Engineer: The target is a bifunctional nuclease family protein from Methanosarcinales.

Target sequence: MEVKGVYATDNGPFVALVTDEEGYRDFILPIFIDEAQAHFISIALEGRTMPRPLTHDLMVSIINEMGGAVDRVVIDHLDNNVFYARLYIEEYFGEERREVCVDARPSDCIALCIRAGAPIYVSKEVMEKAAVKIGGENTT

Starting antibody Fv, numbered sequentially along each chain: VH: EVQLQQSGAELVKPGASVKLSCKASGYTSNLYTIYWVKQRPGQGPEWIGEILVVFGATKFNEKFKSKATLTVDKSSSTAYIQLSSLTSEDSAVYYCSSTPERSYLYGGFGYWGQGTTLTVSS VL: DVVMTQTPKFLLVSAGDRVTITCKASQSVTYGVAWYQQKPGQSPKLLIYYNSKRHTGVPDRFTGSGYGTDFTFTISAVQAEDLAVYFCQQSNSLSITFGGGTKLEIK

In silico complex, binder last:
């Protein structure tokens, strides 16, 4: 999944996720977020450098300084209009690699993945429940 | 076939507001995006913003966020751009456009309106 | 913001000549580059999208290529009807930006 952008509506902002995977190319996944979360994701998408590290910059730095790296996010559950995500972190102990899984908000995971260059995954269950078909009219 | 028909030329005074329209036809649903583009003579186009019709959801070029308001009337398939606090810098041709390709991510703007000329003059 | 630096700004060529136009992005482009033709007094017309894919009905002489930050548009044998301004466009998750344009004139 890739971030298409942050969109504003009368009912609040959402982040739109998209994929070029066959069968889903005409779909977006809208994840509604609050204004602060929208702002942090937008800053990450811009690649702007702030005078002081923002929260997500600091999180990436802490993970890296402790010998880990952001590996991926999986948005894998939707219940009562609440999206659930799993943040996966690779941790290095000498020659050993371990995987750490942290429950986190999709908005924080997306901001971290943009900063770290890590992939965003969405489960089939979430896509089936929440993805919206979009499309052009140029079919022949 | 998708067609985008824009409203006629406007001559307005500085400080006023104006609302331009773009009527979309040929879509079978409200599952499309309308893009707005500004083009001054002798210059490259500038993207103003876009509206996902199904949600009424907008995304803006930061430069235009306080200048432009995007809306859509789903029942008439008509998108609108309202430009406020007009100055001579707002004099341009304004286009609406949309993607013709199935891939939402990677399509270019294959459909364009004919453009609306806005002249801001004292 | 991704800045698209388009060169050259002007070309005067003869019919049959090969034309090459370049756009350089200030950072990597996520959703590819599109190329447009705009004849005087007309709306832009899509020629190329996603770096190298030709839009429906566009002649073979129009080609695009590129990767990362460097993108090229080529007309293999210019015809008189190709007199226009050409510009590139990128899109990413934040914004859409266009090149400044290249005016092509035919002797």
């Amino acid at each position: 999944m890739e971030v298409k952008g942050v969109y504003a509506t009368d009912n609040g902002p959402f982040v739109a996720l998209v994929t070029d995977e066959e069968g889903y190319r005409d779909f977006i996944l809208p994840i509604f977020i609050d204004e602060a979360q929208a702002h942090f994701i937008s800053i990450a998408l811009e690649g702007r450098t702030m005078p002081r590290p923002l929260t997500h910059d600091l999180m990436v730095s802490i993970i890296n300084e402790m010998g880990g790296a952001v590996d991926r996010v999986v948005i894998d559950h939707l219940d009562n209009n609440v999206f659930y995500a799993r943040l996966y972190i690779e941790e290095y102990f000498g020659e050993e690699r371990r995987e750490v899984c942290v429950d986190a908000r999709p908005s924080d995971c997306i901001a971290l993945c943009i900063r770290a260059g890590a992939p965003i995954y969405v489960s089939k269950e979430v896509m089936e429940k929440a993805a919206v078909k979009i499309g052009g009219e140029n079919t022949t | 076939e998708v067609q985008l028909q824009q409203s006629g030329a406007e001559l307005v005074k500085p400080g006023a507001s104006v609302k331009l329209s773009c009527k979309a036809s040929g879509y079978t649903s409200n599952l499309y995006t309308i893009y707005w583009v500004k083009q001054r003579p002798g210059q490259g186009p500038e993207w103003i913003g876009e509206i996902l019709v199904v949600f009424g959801a907008t995304k803006f070029n930061e430069k235009f966020k306080s200048k432009a308001t995007l809306t859509v009337d789903k029942s008439s398939s008509t998108a609108y751009i309202q430009l406020s606090s007009l100055t001579s810098e707002d004099s341009a041709v304004y286009y609406c456009s949309s993607t013709p390709e199935r891939s939402y991510l990677y399509g270019g703007f294959g459909y364009w309106g004919q453009g609306t000329t806005l002249t801001v003059s004292s | 913001d991704v800045v698209m630096t388009q060169t050259p700004k002007f070309l005067l060529v003869s019919a049959g000549d090969r034309v090459t136009i370049t756009c350089k992005a200030s950072q990597s482009v996520t959703y590819g580059v599109a190329w447009y033709q705009q004849k005087p007094g007309q709306s832009p017309k899509l020629l190329i999208y996603y770096n190298s894919k030709r839009h429906t009905g566009v002649p073979d002489r129009f080609t695009g290529s590129g990767y990362g930050t460097d993108f090229t548009f080529t007309i293999s044998a210019v015809q008189a009807e190709d007199l226009a301004v050409y510009f590139c466009q990128q899109s990413n998750s934040l914004s859409i930006t266009f090149g400044g344009g290249t005016k092509l004139e035919i002797k």

Analyst: All structures and binding effects here are computed predictions, not measurements.

Engineer: So if I introduce heavy A57->W and heavy Y104->W, does binding go down?

Analyst: Yes, predicted binding drops. Heavy A57 lies against target Y7 and F14, while heavy Y104 contacts target K4, I28 and I134 and hydrogen-bonds to target Y7. The candidate cannot be placed reliably, so crowding by either tryptophan is only an inference. The starting design remains the parent sequence.

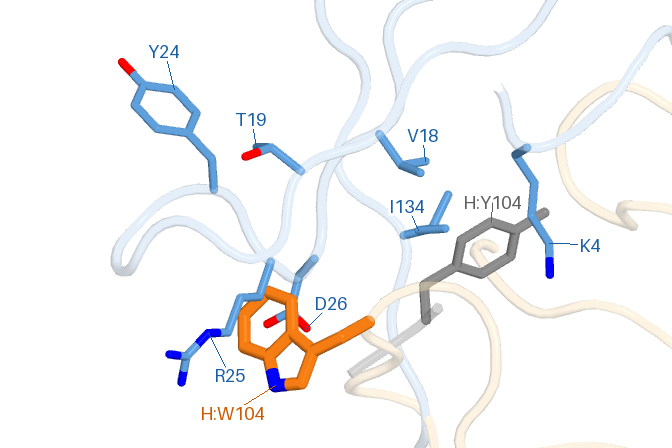
Heavy Y104->W overlaid on the earlier pose, with the old side chain gray, the new one orange, and target residues including K4, D26 and I134 blue. Dashes in these pictures mark polar contacts in a single prediction; the text follows the consensus of the predictions, so the two can differ.

Engineer: Categorise heavy G56->D with heavy Y104->F: affinity-enhancing, affinity-reducing or affinity-neutral.

Analyst: Strongly affinity-enhancing in the prediction, so both enter the parent sequence. In CDR-H3, heavy F104 keeps the packing against target K4, I28 and I134, loses the hydrogen bond to target Y7, and bonds through its backbone to target D26. Heavy D56 sits near target D10, a normally unfavorable pairing of like charges. A less polar ring may suit the target's isoleucines, but neither edit is isolated.

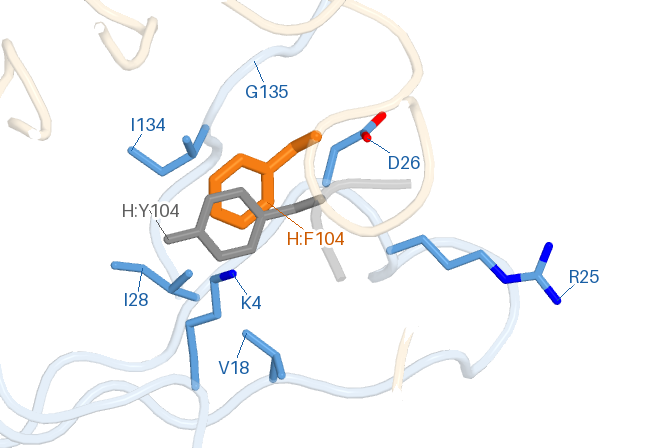
Heavy Y104->F beside target K4, D26, I28 and I134.

Engineer: Does heavy A57->G lose or gain affinity relative to the parent sequence?

Analyst: It loses predicted affinity, so alanine stays. Its methyl group rests against target Y7 and F14, which glycine only grazes. Losing that packing and loosening CDR-H2 may outweigh a gained hydrogen bond from light S93 to target V3 and relief of the like-charge pairing.

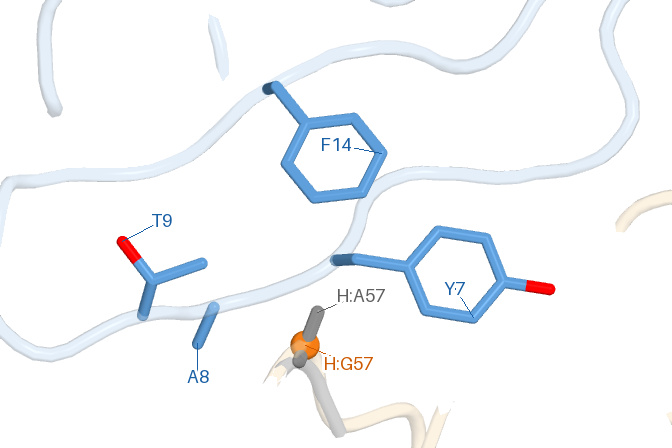
Heavy A57->G beside target Y7, A8, T9 and F14.

Engineer: Estimate whether heavy L52->Y with light Y31->H improves, impairs or maintains binding.

Analyst: It likely impairs binding severely, and neither is kept. Heavy L52 touches target Y7, and light Y31 lies against target K4 and V18. No dependable pose emerges, so extra bulk at the first site and a smaller, more polar ring at the second both remain possible causes.

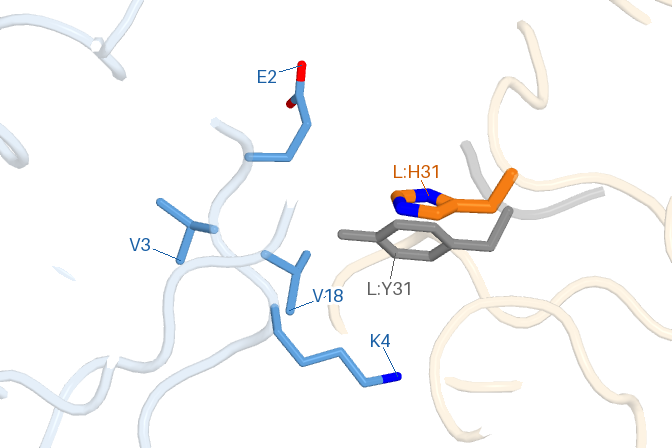
Light Y31->H overlaid on the earlier pose, near target E2, V3, K4 and V18.

Engineer: Does light N92->S bring stronger binding than the parent sequence?

Analyst: No, predicted binding is about the same, and asparagine stays. Both residues only brush target K4, suggesting that this CDR-L3 side chain contributes little.

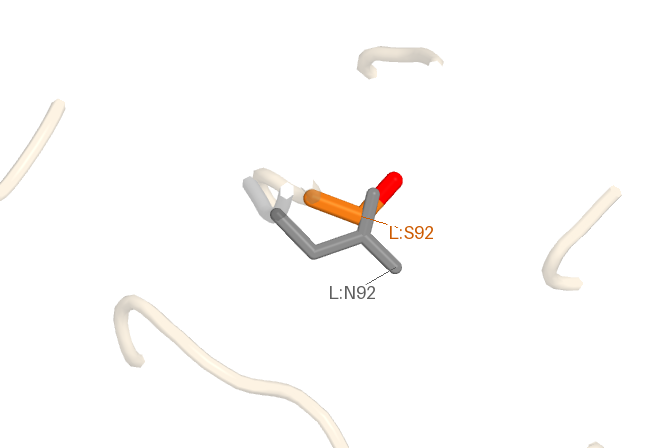
Light N92->S, with no target residue close enough to draw.

Engineer: If I introduce heavy F55->H and heavy Y106->P, does binding go down?

Analyst: Yes, predicted binding drops sharply, so both are discarded. Heavy F55 covers a hydrophobic patch of target F14, I28, P30, V132 and I134, and heavy Y106 leans on target D20. The new arrangement is uncertain. Histidine may be too polar for that patch, or proline may distort CDR-H3.

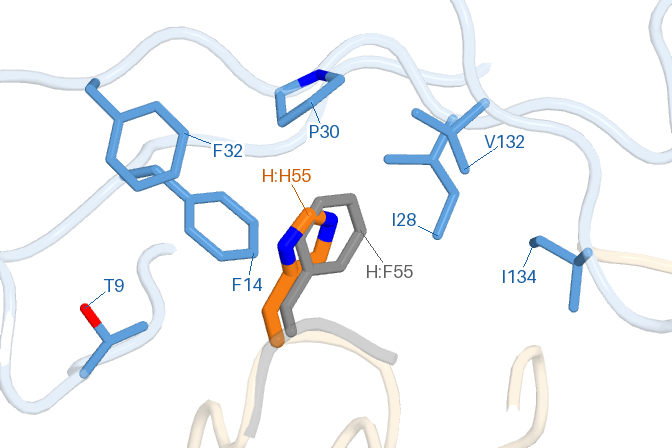
Heavy F55->H among target F14, I28, P30, V132 and I134.

Engineer: Is heavy G26->D with heavy L52->S affinity-enhancing, reducing or neutral?

Analyst: Strongly affinity-reducing as modelled, leaving the parent sequence unchanged. Heavy G26 only skims target N138 and T139, whereas heavy L52 packs against target Y7. Serine may give up that nonpolar contact, but there is no trustworthy pose, and replacing the flexible glycine could also hurt.

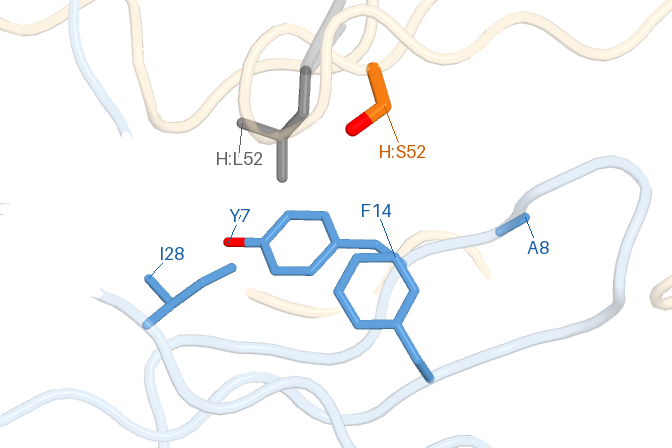
Heavy L52->S near target Y7, A8, F14 and I28.

Engineer: Tell me whether heavy V54->A with heavy F55->L loses or gains affinity.

Analyst: It gains predicted affinity, and both join the parent sequence. Heavy L55 gives up target P30 but still covers target F14, I28, V132 and I134, so the patch apparently needs no aromatic ring. Heavy position 54 hardly reaches the target either way. Heavy L31 gains packing against target I134, G135 and N138 while losing a backbone hydrogen bond. The smaller residues may let neighboring loops settle better, though their shares are unknown.

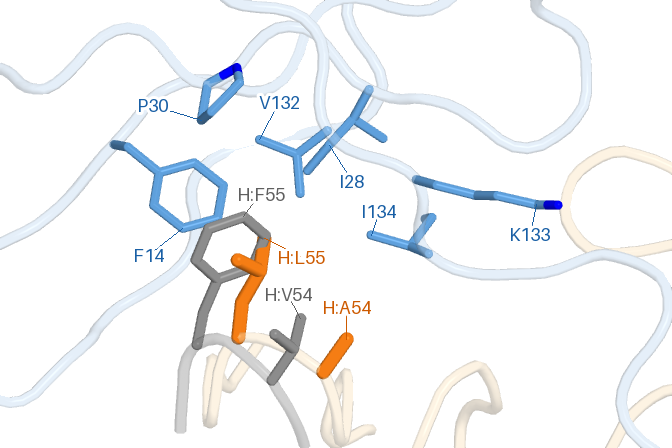
Heavy F55->L and V54->A near target F14, I28, V132, K133 and I134.

Engineer: Estimate whether heavy L52->Y alone improves, impairs or maintains binding.

Analyst: It likely impairs binding severely, so leucine stays. The candidate has no reliable placement, and this time the tyrosine is the only change. The space beside target Y7 may be too tight for its ring.

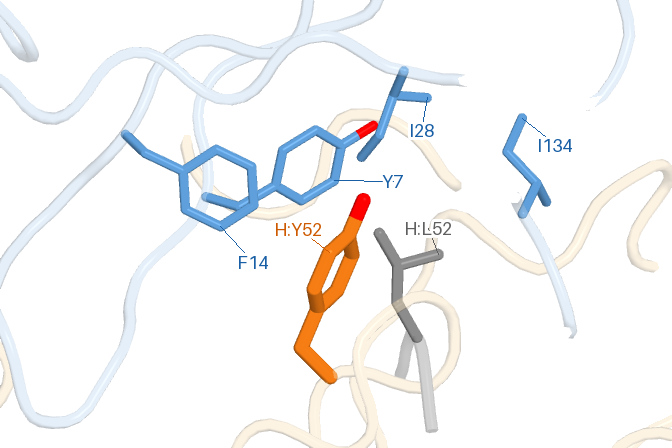
Heavy L52->Y near target Y7, F14, I28 and I134.

Engineer: Does heavy L52->F with light Y31->F bring stronger binding?

Analyst: No, predicted binding weakens, and the pair is dropped. Heavy F52 contacts target I134 instead of Y7. Light F31 loses the hydrogen bond to the backbone of target V3, keeps target K4 and V18, and adds target E2. Either lost contact could matter in this candidate.

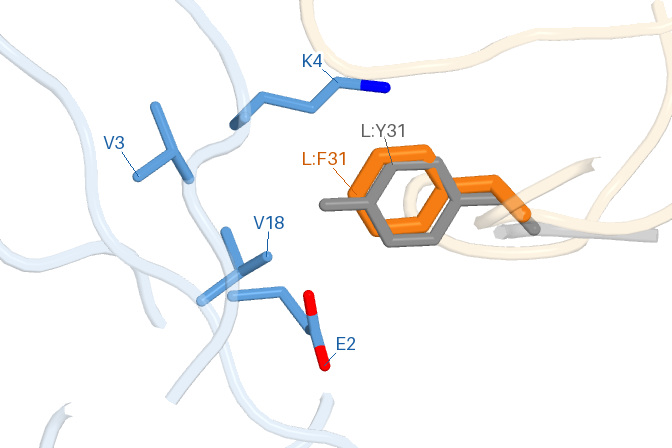
Light Y31->F beside target E2, V3, K4 and V18.

Engineer: If I introduce heavy S29->D and heavy V53->P, does binding go down?

Analyst: Yes, computed binding drops, so neither is kept. Heavy S29 hydrogen-bonds to target N138, whereas aspartate merely brushes target G135. The pose shifts, and heavy Y27 and T28 also lose contacts with the target's tail. Heavy position 53 has no steady contact before or after, although proline could reshape its loop.

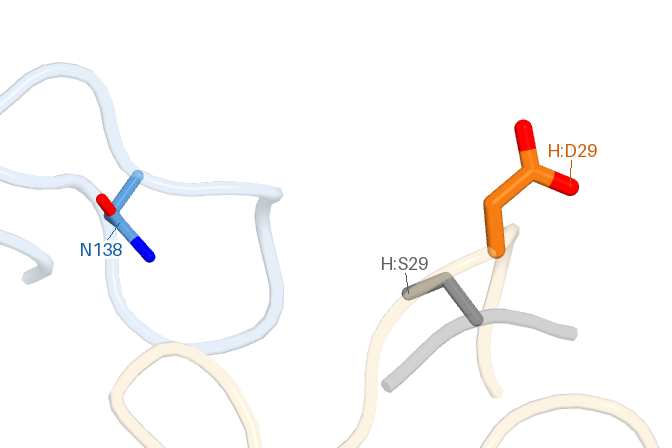
Heavy S29->D beside target N138.

Engineer: Categorise light Y31->F alone: affinity-enhancing, reducing or neutral.

Analyst: Affinity-enhancing by prediction, and it enters the parent sequence. Despite losing the hydrogen bond to target V3, the ring packs against target E2 as well as K4 and V18. Light T30 also gains target E2, and light S93 gains packing against target V3. Broader packing plausibly repays the lost bond. This also points to heavy L52->F as the liability in the earlier pair.

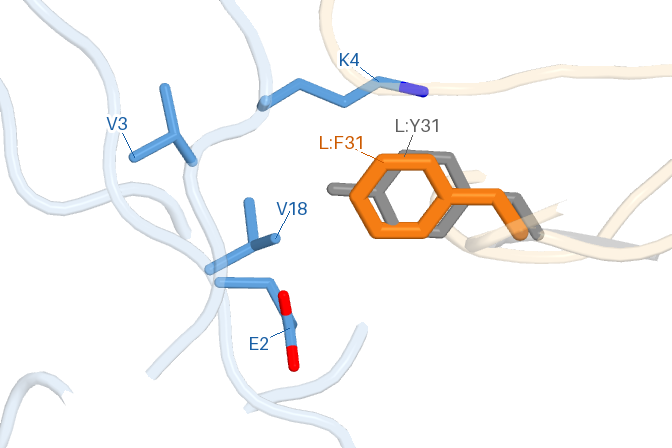
Light Y31->F beside target E2, V3, K4 and V18.

Engineer: Does light S93->Y lose or gain affinity?

Analyst: It loses predicted affinity, so serine stays. Serine hydrogen-bonds to the backbone of target V3 and touches target V3 and L45, while tyrosine retains only the latter contact. Its hydroxyl probably reaches too far to make the same bond.

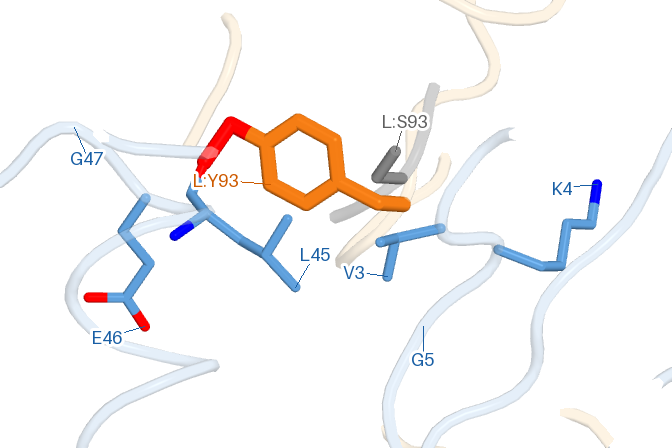
Light S93->Y near target V3, K4, L45 and E46.

Engineer: Estimate the effect of heavy L31->S with heavy S103->N on binding.

Analyst: It likely maintains binding, and the parent sequence stands. Heavy L31 spans target K133, I134 and G135, whereas serine contacts just K133, hydrogen-bonding to its backbone. Heavy position 103 goes from grazing target D26 to making a backbone hydrogen bond with it. New polar contacts may offset the lost packing.

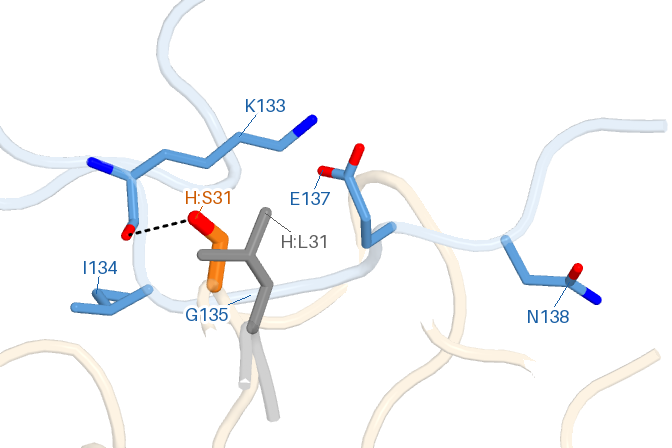
Heavy L31->S near target K133, I134, G135 and N138.

Engineer: Does heavy E50->V bring stronger binding?

Analyst: No, predicted binding weakens greatly, so glutamate stays. Heavy E50 both packs against target Y7 and hydrogen-bonds to it. Valine is shorter and its side chain cannot form that bond, which may explain why no convincing pose appears.

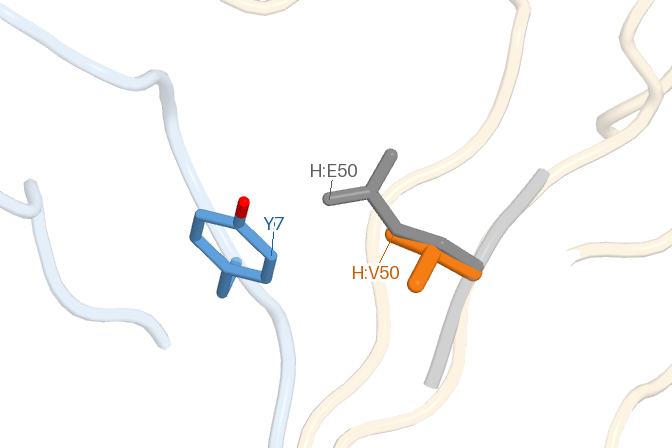
Heavy E50->V overlaid on the earlier pose, beside target Y7.

Engineer: If I introduce heavy D56->T, does binding go down?

Analyst: No, predicted binding holds steady, and aspartate is retained. Threonine removes the like-charge pairing with target D10 and only skims target A8 and T9. The charge here therefore seems neither necessary nor very costly.

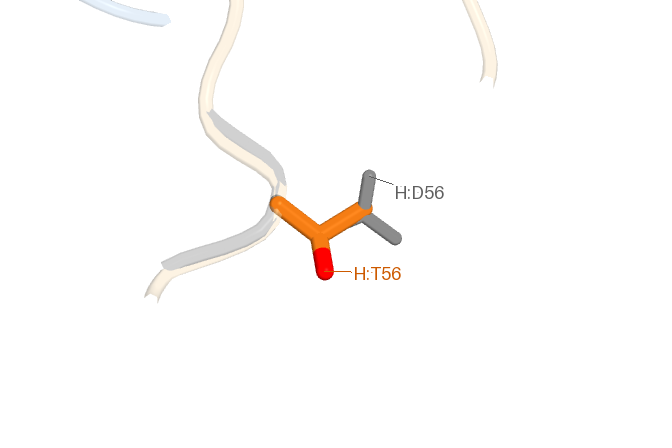
Heavy D56->T, with no target residue close enough to draw.

Engineer: Categorise heavy L105->Q with light S93->L: affinity-enhancing, reducing or neutral.

Analyst: Strongly affinity-reducing as computed, so both are discarded. Heavy L105 lies against target V18, D20 and R25, and light S93 bonds to the backbone of target V3. Glutamine adds polarity at a packing site and leucine removes a hydroxyl. Either could hurt, and the pose is too uncertain to show which.

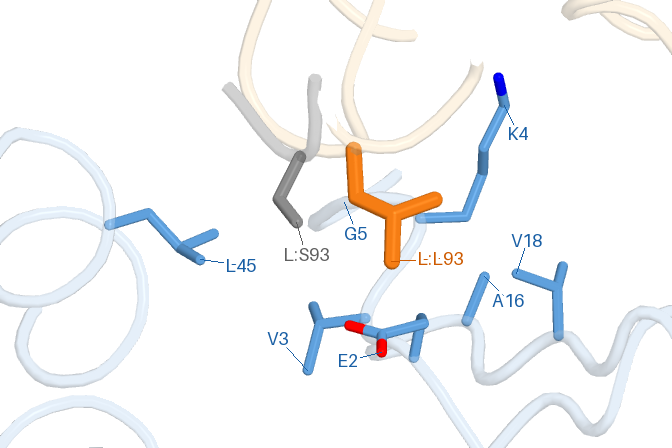
Light S93->L overlaid on the earlier pose, near target V3, K4 and L45.

Engineer: Which design is best overall?

Analyst: The one carrying heavy V54->A, F55->L, G56->D and Y104->F with light Y31->F. It is predicted to bind far better than the start, with a confidently modelled interface.

Final sequence: VH: EVQLQQSGAELVKPGASVKLSCKASGYTSNLYTIYWVKQRPGQGPEWIGEILVALDATKFNEKFKSKATLTVDKSSSTAYIQLSSLTSEDSAVYYCSSTPERSFLYGGFGYWGQGTTLTVSS VL: DVVMTQTPKFLLVSAGDRVTITCKASQSVTFGVAWYQQKPGQSPKLLIYYNSKRHTGVPDRFTGSGYGTDFTFTISAVQAEDLAVYFCQQSNSLSITFGGGTKLEIK

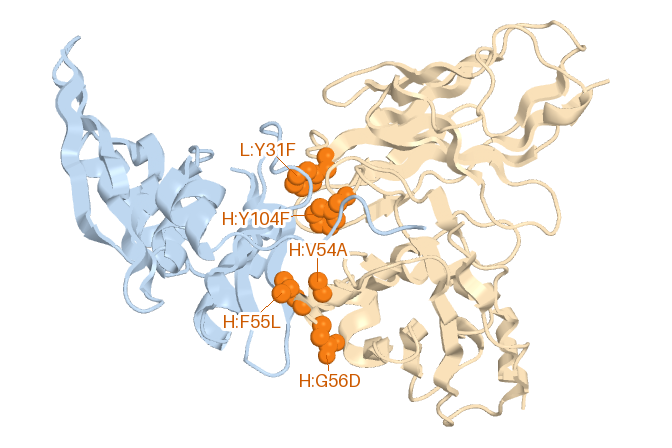
The final complex, with the target pale blue, the binder pale orange and side chains that differ from the start as orange spheres.

Engineer: What does this target want from a binder?

Analyst: Around target Y7, the predictions favor a hydrogen-bonding glutamate at heavy 50, leucine at heavy 52 and a small alanine at heavy 57. Against target I28 and I134 they favor nonpolar heavy L55 and F104, though each arrives with a second edit. Along target E2 to K4, they favor phenylalanine at light 31 and a small hydrogen-bonding serine at light 93. Heavy T28 and R102 hold the target's tail in the model, through hydrogen bonds and a salt bridge respectively, but neither is varied.

Heavy 56 and light 92 tolerate the small polar replacements tried. The predictions disfavor aromatic rings at heavy 52, valine at heavy 50, glycine at heavy 57 and tyrosine at light 93. Polar residues at heavy 52, 55 or 105, and added tryptophans or prolines in the heavy loops, also look risky, though that evidence comes only from paired edits.